The target is the HTH-type transcriptional repressor YtrA from Micromonospora: MPRKPVYEQVVDDVTASIRSGTLKPGDKLPTIAELARQYSSSDNPIKRALWILDERGWIEVHQGKGSYVAPEPPA

The starting binder is an antibody Fv: VH: QVQLVQSGAEVKKPGASVKVSCKAFGYTSTDYLAHWVRQAPGQGLEWVGWINFDNGETRYAQKFQGRVTMTRDTSISTAYMELSRLRSDDTAVYYCARDLLDSDDRYFDYWGQGTMVTVSS VL: DIQMTQSPSSVSASVGDRVTIACQASQSIDDLVNWYQQRPGKAPQLLIYKADTLESGVPSRFSGSGSGTDFTLTINSLQPEDFATYYCQQVLSRPLTFGGGTKLEIK

Backbone model:
Amino acid sequence: MPRKPVYEQVVDDVTASIRSGTLKPGDKLPTIAELARQYSSSDNPIKRALWILDERGWIEVHQGKGSYVAPEPPA
Amino acid sequence: QVQLVQSGAEVKKPGASVKVSCKAFGYTSTDYLAHWVRQAPGQGLEWVGWINFDNGETRYAQKFQGRVTMTRDTSISTAYMELSRLRSDDTAVYYCARDLLDSDDRYFDYWGQGTMVTVSS
Amino acid sequence: DIQMTQSPSSVSASVGDRVTIACQASQSIDDLVNWYQQRPGKAPQLLIYKADTLESGVPSRFSGSGSGTDFTLTINSLQPEDFATYYCQQVLSRPLTFGGGTKLEIK
């Protein structure tokens, strides 16, 4: 089976962490640079993942300040 | 058949506001972004912003921040874009476009027919 | 903002010709590029997303390629209905910028 793209891994891991309560509303996510190192990736797949999470209401991306778990993330 | 139908053409004076509507037919899910894109006469396409049709969150291009407001009414499957303090360079066709959130990929698969907004003194 | 530079701005071609349209991003955007066709007086229509994936119902004479900063749309064996303006769009980050367009005209 082909390994899923980095952006999918990040989306799946973050949503799972929010659903489990490991990440709570208002919690700050690691930076793009930190996530890129964690996933052995360039910045662009990380940026893509964060944008997907923002579009779907899991997080809020605040340029220059970081990404935070949304106040009312999806169920 | 999915179809996006927009409100009719508008003629406005500088300083006024305009509100354009975009009603979705043939699709009942709210799990999408409604994008707004404008095109000045003889010019290219310019992204204005999106509204998440499910939760009402919005994101605007910086140049429109403070002058644009996007809303939606899920009961009638309609998205709205209001642009205030109009000036002559806001003259354009304004399009709505659908972007389904059931995919990780972002692309606008259906577009409204466009609404011409003319701003003249 | 990520700028998308299309070339040429216009091209004249005959039915049956092969045409290639280029789009260049101001920074790497991986494969996060879409292509739209706009016929005169009509709304744009999606042709290609993710650089090379054809939208359902789009004829196979259309193809896309590229990654990083350089992308192309190719139309094989032009048909009369293909004379239109074509736009690329980056979808890596907001604002979701479009190229300036390429007008394809009958020779």

Binder residues carry H: for the heavy chain or L: for the light chain, and target residues have no prefix. Numbering runs sequentially along each chain, not by an antibody scheme.

The site is largely helical and rich in charge. The heavy chain meets Y7, R48, I52, D54, E55 and R56, while the light chain meets N44, R48, W51 and D54. Nothing here is measured in a lab: the structures are predicted, and every outcome is judged from the computed interface. Each round makes one change to the parent sequence, the best design so far.

## Round 1: H:L101I

H:L101, in CDR-H3, only grazes E55 and R56. What happens when it becomes its isomer, isoleucine?

The modelled interaction gets much weaker, and the binder can no longer be placed reliably. Branching nearer the backbone may disturb the loop's shape.

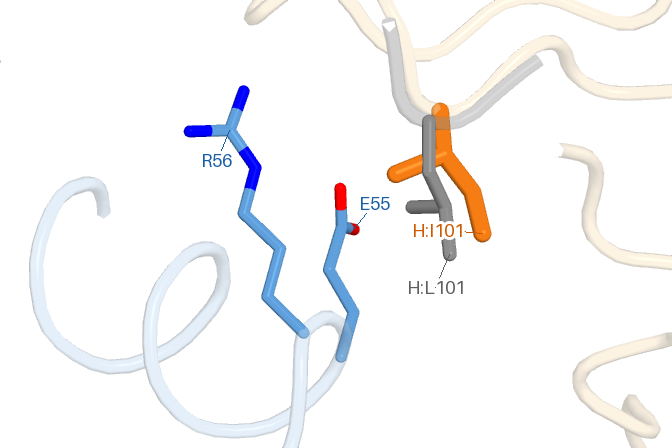
H:L101I beside E55 and R56, with the old side chain gray, the new one orange and target residues blue. Each close-up shows one of several predicted models, with close polar atoms joined by dashes; a bond that most other predictions lack is treated as absent in the text.

## Round 2: L:V91L

L:V91, in CDR-L3, has no consistent contact with the target. What does the extra carbon of leucine do?

It weakens the modelled interaction greatly, leaving the binding geometry uncertain. Contacts do not explain this, though leucine might crowd neighbouring loop residues.

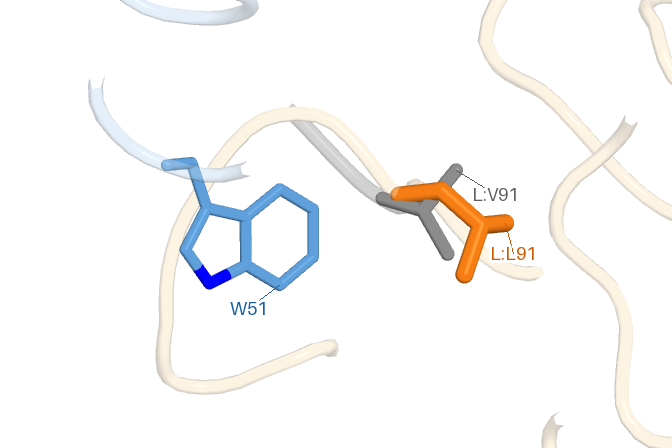
L:V91L near W51, laid onto the parent's pose.

## Round 3: H:D105G

H:D105, in CDR-H3, forms a salt bridge with R48. How does glycine fare in its place?

The result is a far weaker modelled interaction, with no dependable arrangement of the complex. Glycine removes the charge that pairs with R48 and probably loosens the loop as well.

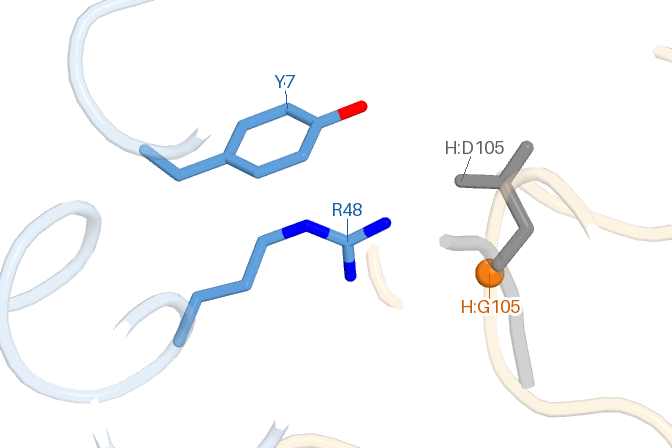
H:D105G with Y7 and R48, laid onto the parent's pose.

## Round 4: H:D102R

H:D102, in the same loop, makes no lasting target contact. What follows if arginine reverses its charge?

The modelled interaction gets much stronger, and H:D102R joins the parent sequence. The arginine merely brushes R56, and H:D104 stops resting against I52, so direct contacts do not explain the gain. One possibility is less repulsion within an aspartate-rich loop.

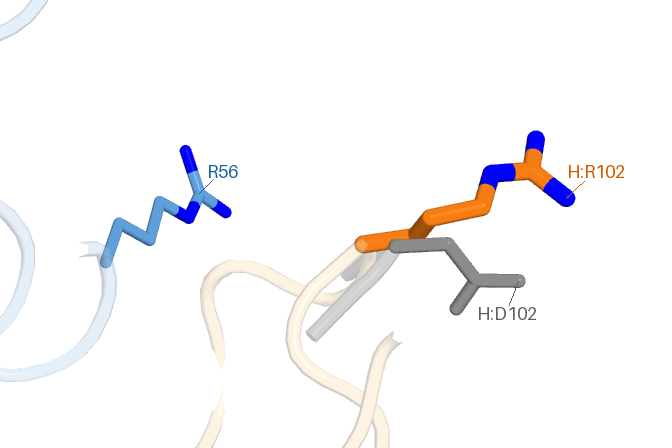
H:D102R beside R56.

## Round 5: L:V33L

L:V33, in CDR-L1, does not regularly touch the target. How does leucine compare?

The modelled interaction is essentially unchanged, and the parent sequence keeps valine. Leucine also stays clear of the target, which probably explains the indifference.

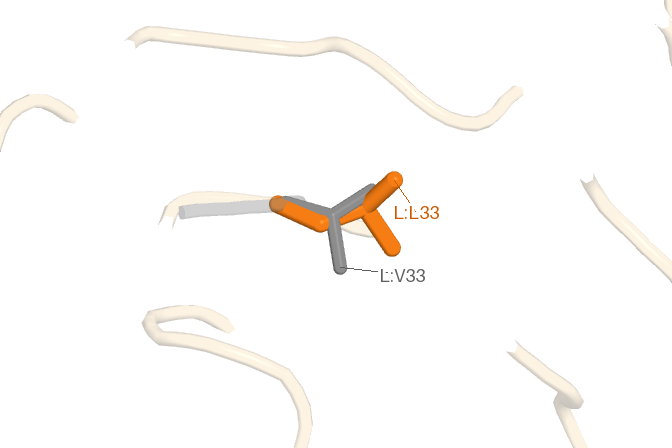
L:V33L, with no target residue near enough to draw.

## Round 6: H:L33N

H:L33, in CDR-H1, lies against E55. What does asparagine, similar in size but polar, do there?

The modelled interaction weakens sharply, and no trustworthy pose emerges. Glutamate has a nonpolar stem beneath its charge, and leucine may fit against it better than a polar side chain can.

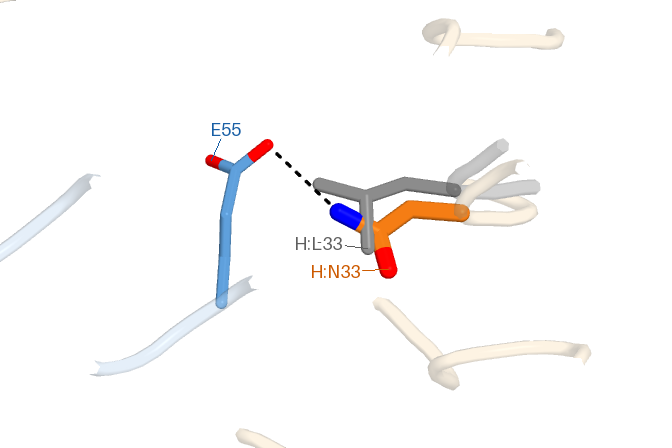
H:L33N beside E55.

## Round 7: L:S28F

L:S28, in CDR-L1, hydrogen-bonds to N44 through its backbone. What if its side chain becomes phenylalanine?

A much weaker modelled interaction follows, with the binder's placement unresolved. A backbone bond needs no particular side chain, but a bulky nonpolar ring may displace the loop that presents it.

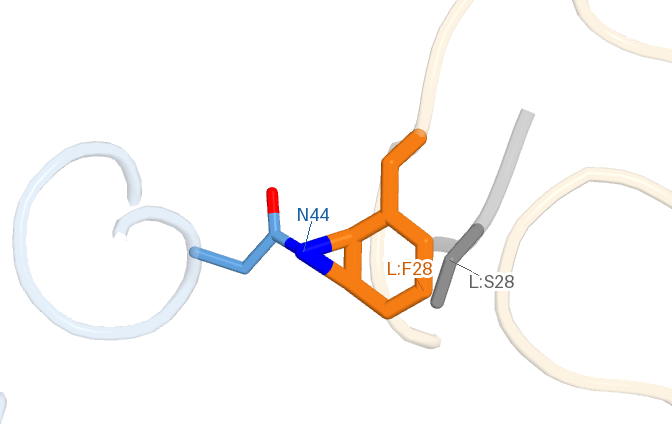
L:S28F beside N44.

## Round 8: H:R106Y

H:R106, in CDR-H3, presses against E55 and forms a salt bridge with it. How does tyrosine serve?

With tyrosine the modelled interaction is far weaker, and the complex is not confidently predicted. The likely cause is that a neutral ring cannot balance the charge of E55.

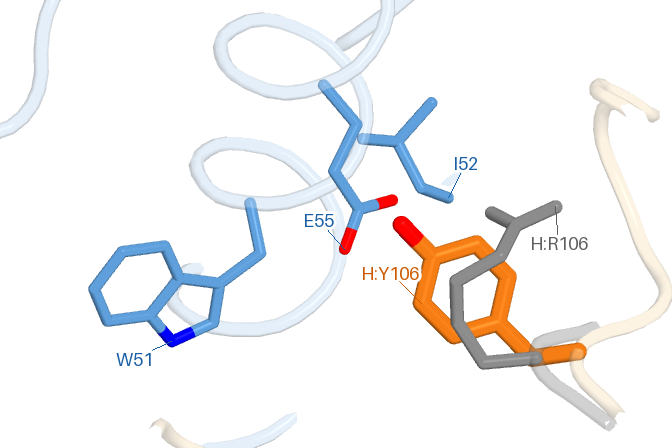
H:R106Y with W51, I52 and E55, laid onto the parent's pose.

## Round 9: L:D30F

L:D30, in CDR-L1, sits against N44 and hydrogen-bonds to it. What comes of putting phenylalanine here?

The modelled interaction gets a great deal weaker, and the binder finds no convincing position. Phenylalanine cannot replace that hydrogen bond and may be too large for this polar patch.

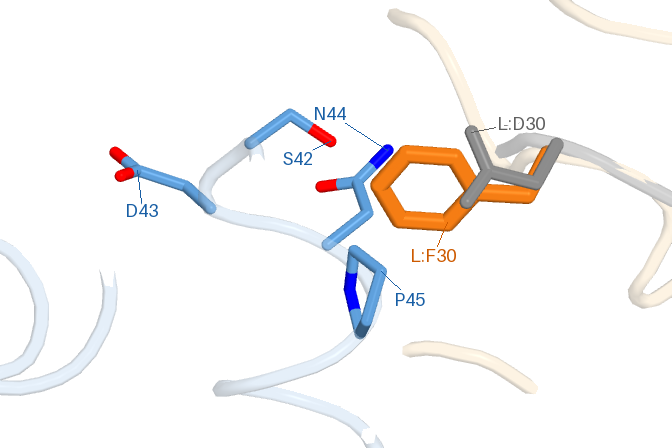
L:D30F with S42, D43, N44 and P45, laid onto the parent's pose.

## Round 10: H:D99Q

H:D99, at the start of CDR-H3, has no stable partner on the target. What is the effect of the longer, neutral glutamine?

It makes the modelled interaction much stronger, so the parent sequence now carries H:D99Q alongside H:D102R. H:Q99 hydrogen-bonds to E55, and H:D104 gains a backbone hydrogen bond to R48. The benefit plausibly comes from trading a negative charge near E55 for a donor long enough to reach it.

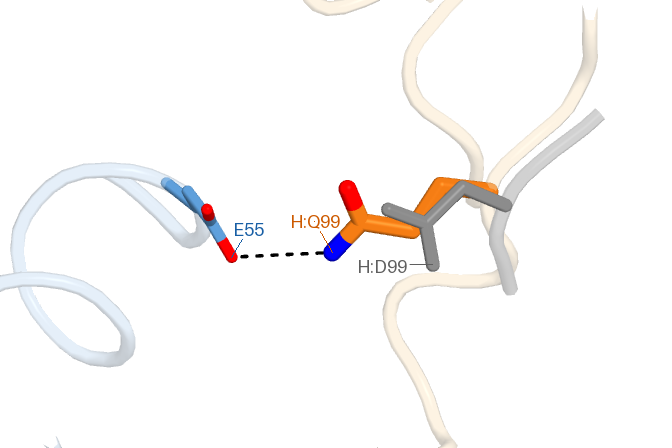
H:D99Q beside E55.

## Round 11: L:S28N

Return to L:S28 and its backbone bond to N44. Where does asparagine leave us?

The modelled interaction holds about level, and serine stays. L:N28 makes the same backbone bond. Together with round 7, this suggests that modest polar side chains preserve the loop's position where a large ring does not.

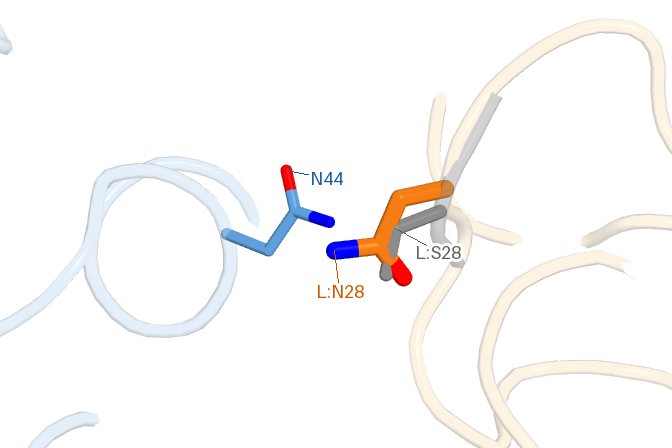
L:S28N beside N44.

## Round 12: H:R59I

H:R59, in CDR-H2, forms a salt bridge with D54. What happens with isoleucine instead?

Here the modelled interaction becomes far weaker. H:I59 hardly reaches D54, L:S93 loses its contact with W51, and L:R94 loses its backbone hydrogen bond to Q63. The salt bridge may therefore also help seat the neighbouring light-chain loop.

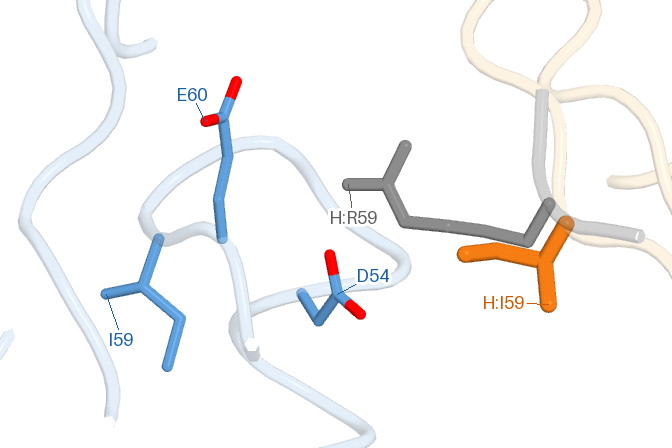
H:R59I with the target's D54, I59 and E60.

## Round 13: H:L33H

Consider H:L33 again, resting on E55. What does histidine bring?

Histidine leaves the modelled interaction much weaker. It still lies against E55 and even adds a hydrogen bond to that residue's backbone, but H:L101 loses its own packing against E55. As with asparagine, a polar group seems a poor substitute for leucine's fit.

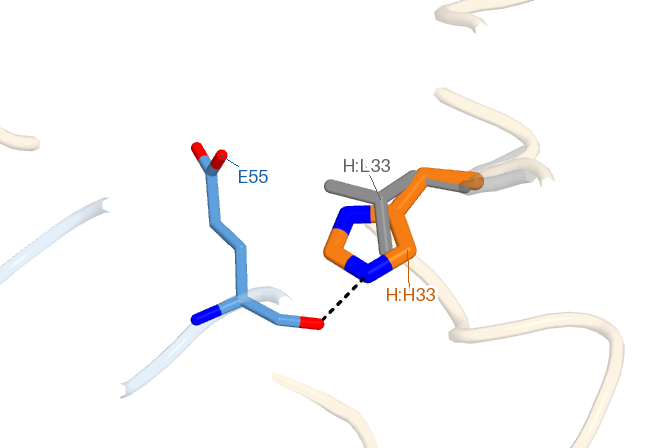
H:L33H beside E55.

## Round 14: L:R94N

L:R94, in CDR-L3, leans on W51, forms a salt bridge with D54 and makes a backbone hydrogen bond to Q63. How does asparagine do?

There is little difference in the modelled interaction, and the parent sequence retains arginine. L:N94 keeps the W51 and Q63 contacts but not the salt bridge. The H:D104 backbone bond to R48 and the L:S93 contact with W51 also disappear. This bridge appears dispensable, perhaps because H:R59 still pairs with D54.

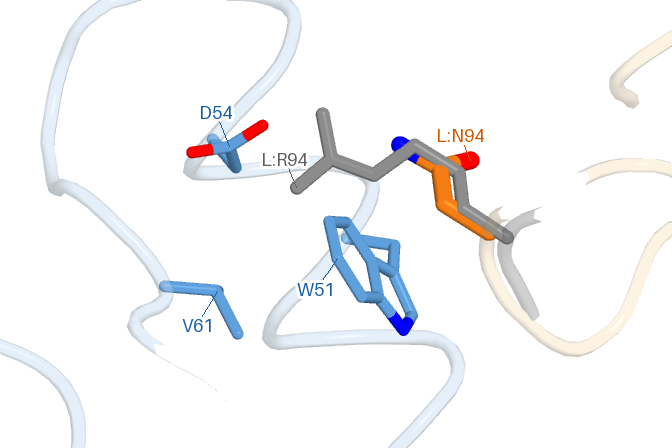
L:R94N with W51, D54 and V61.

## Round 15: H:Q99Y

H:Q99 hydrogen-bonds to E55. What if tyrosine, another donor, takes over?

The modelled interaction gets weaker, so glutamine remains. H:Y99 both bonds to E55 and packs against it, but other contacts go: the H:S103 backbone bond to R56, the H:D105 salt bridge with R48 and the packing of H:R106 against E55. The ring probably makes room for itself at the expense of the rest of CDR-H3.

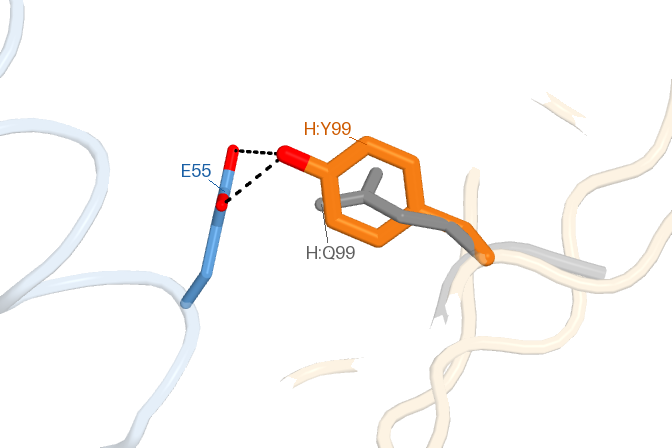
H:Q99Y beside E55.

## What the target wants

The best design combines H:D102R and H:D99Q, and its modelled interaction is far stronger than the starting one, with a confidently predicted interface: VH: QVQLVQSGAEVKKPGASVKVSCKAFGYTSTDYLAHWVRQAPGQGLEWVGWINFDNGETRYAQKFQGRVTMTRDTSISTAYMELSRLRSDDTAVYYCARQLLRSDDRYFDYWGQGTMVTVSS VL: DIQMTQSPSSVSASVGDRVTIACQASQSIDDLVNWYQQRPGKAPQLLIYKADTLESGVPSRFSGSGSGTDFTLTINSLQPEDFATYYCQQVLSRPLTFGGGTKLEIK

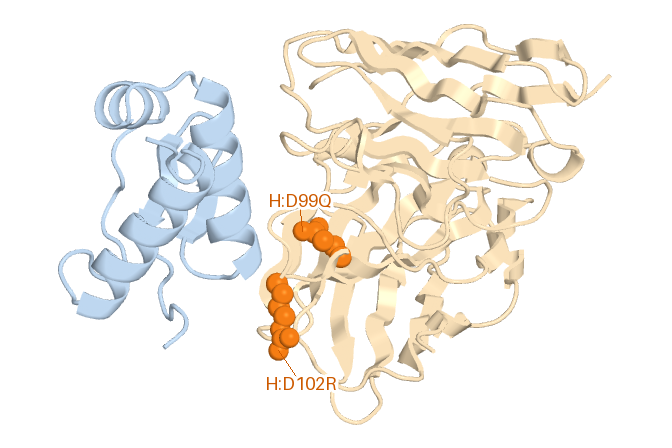
The final complex, with the target pale blue, the binder pale orange and the changed side chains H:Q99 and H:R102 as orange spheres.

The predictions favor a binder that surrounds E55 with complementary chemistry: leucines at H:33 and H:101 for packing, a slender neutral donor at H:99, and a positive charge at H:106. They also favor aspartate at H:105 opposite R48 and arginine at H:59 opposite D54. Arginine is preferred to aspartate at H:102, although its contacts do not show why.

On the light chain, the predictions favor small polar residues at L:28 and L:30 beside N44, and valine over leucine at L:91. There is some freedom at L:33, which accepts leucine, and at L:94, where asparagine keeps the contacts with W51 and Q63.

They argue against removing the heavy chain's tested salt bridges, making H:33 polar, or placing aromatic rings at L:28, L:30, H:99 or H:106. Even conservative swaps at H:101 and L:91 carry a large predicted cost, and a new contact is best judged together with the neighbouring contacts it displaces.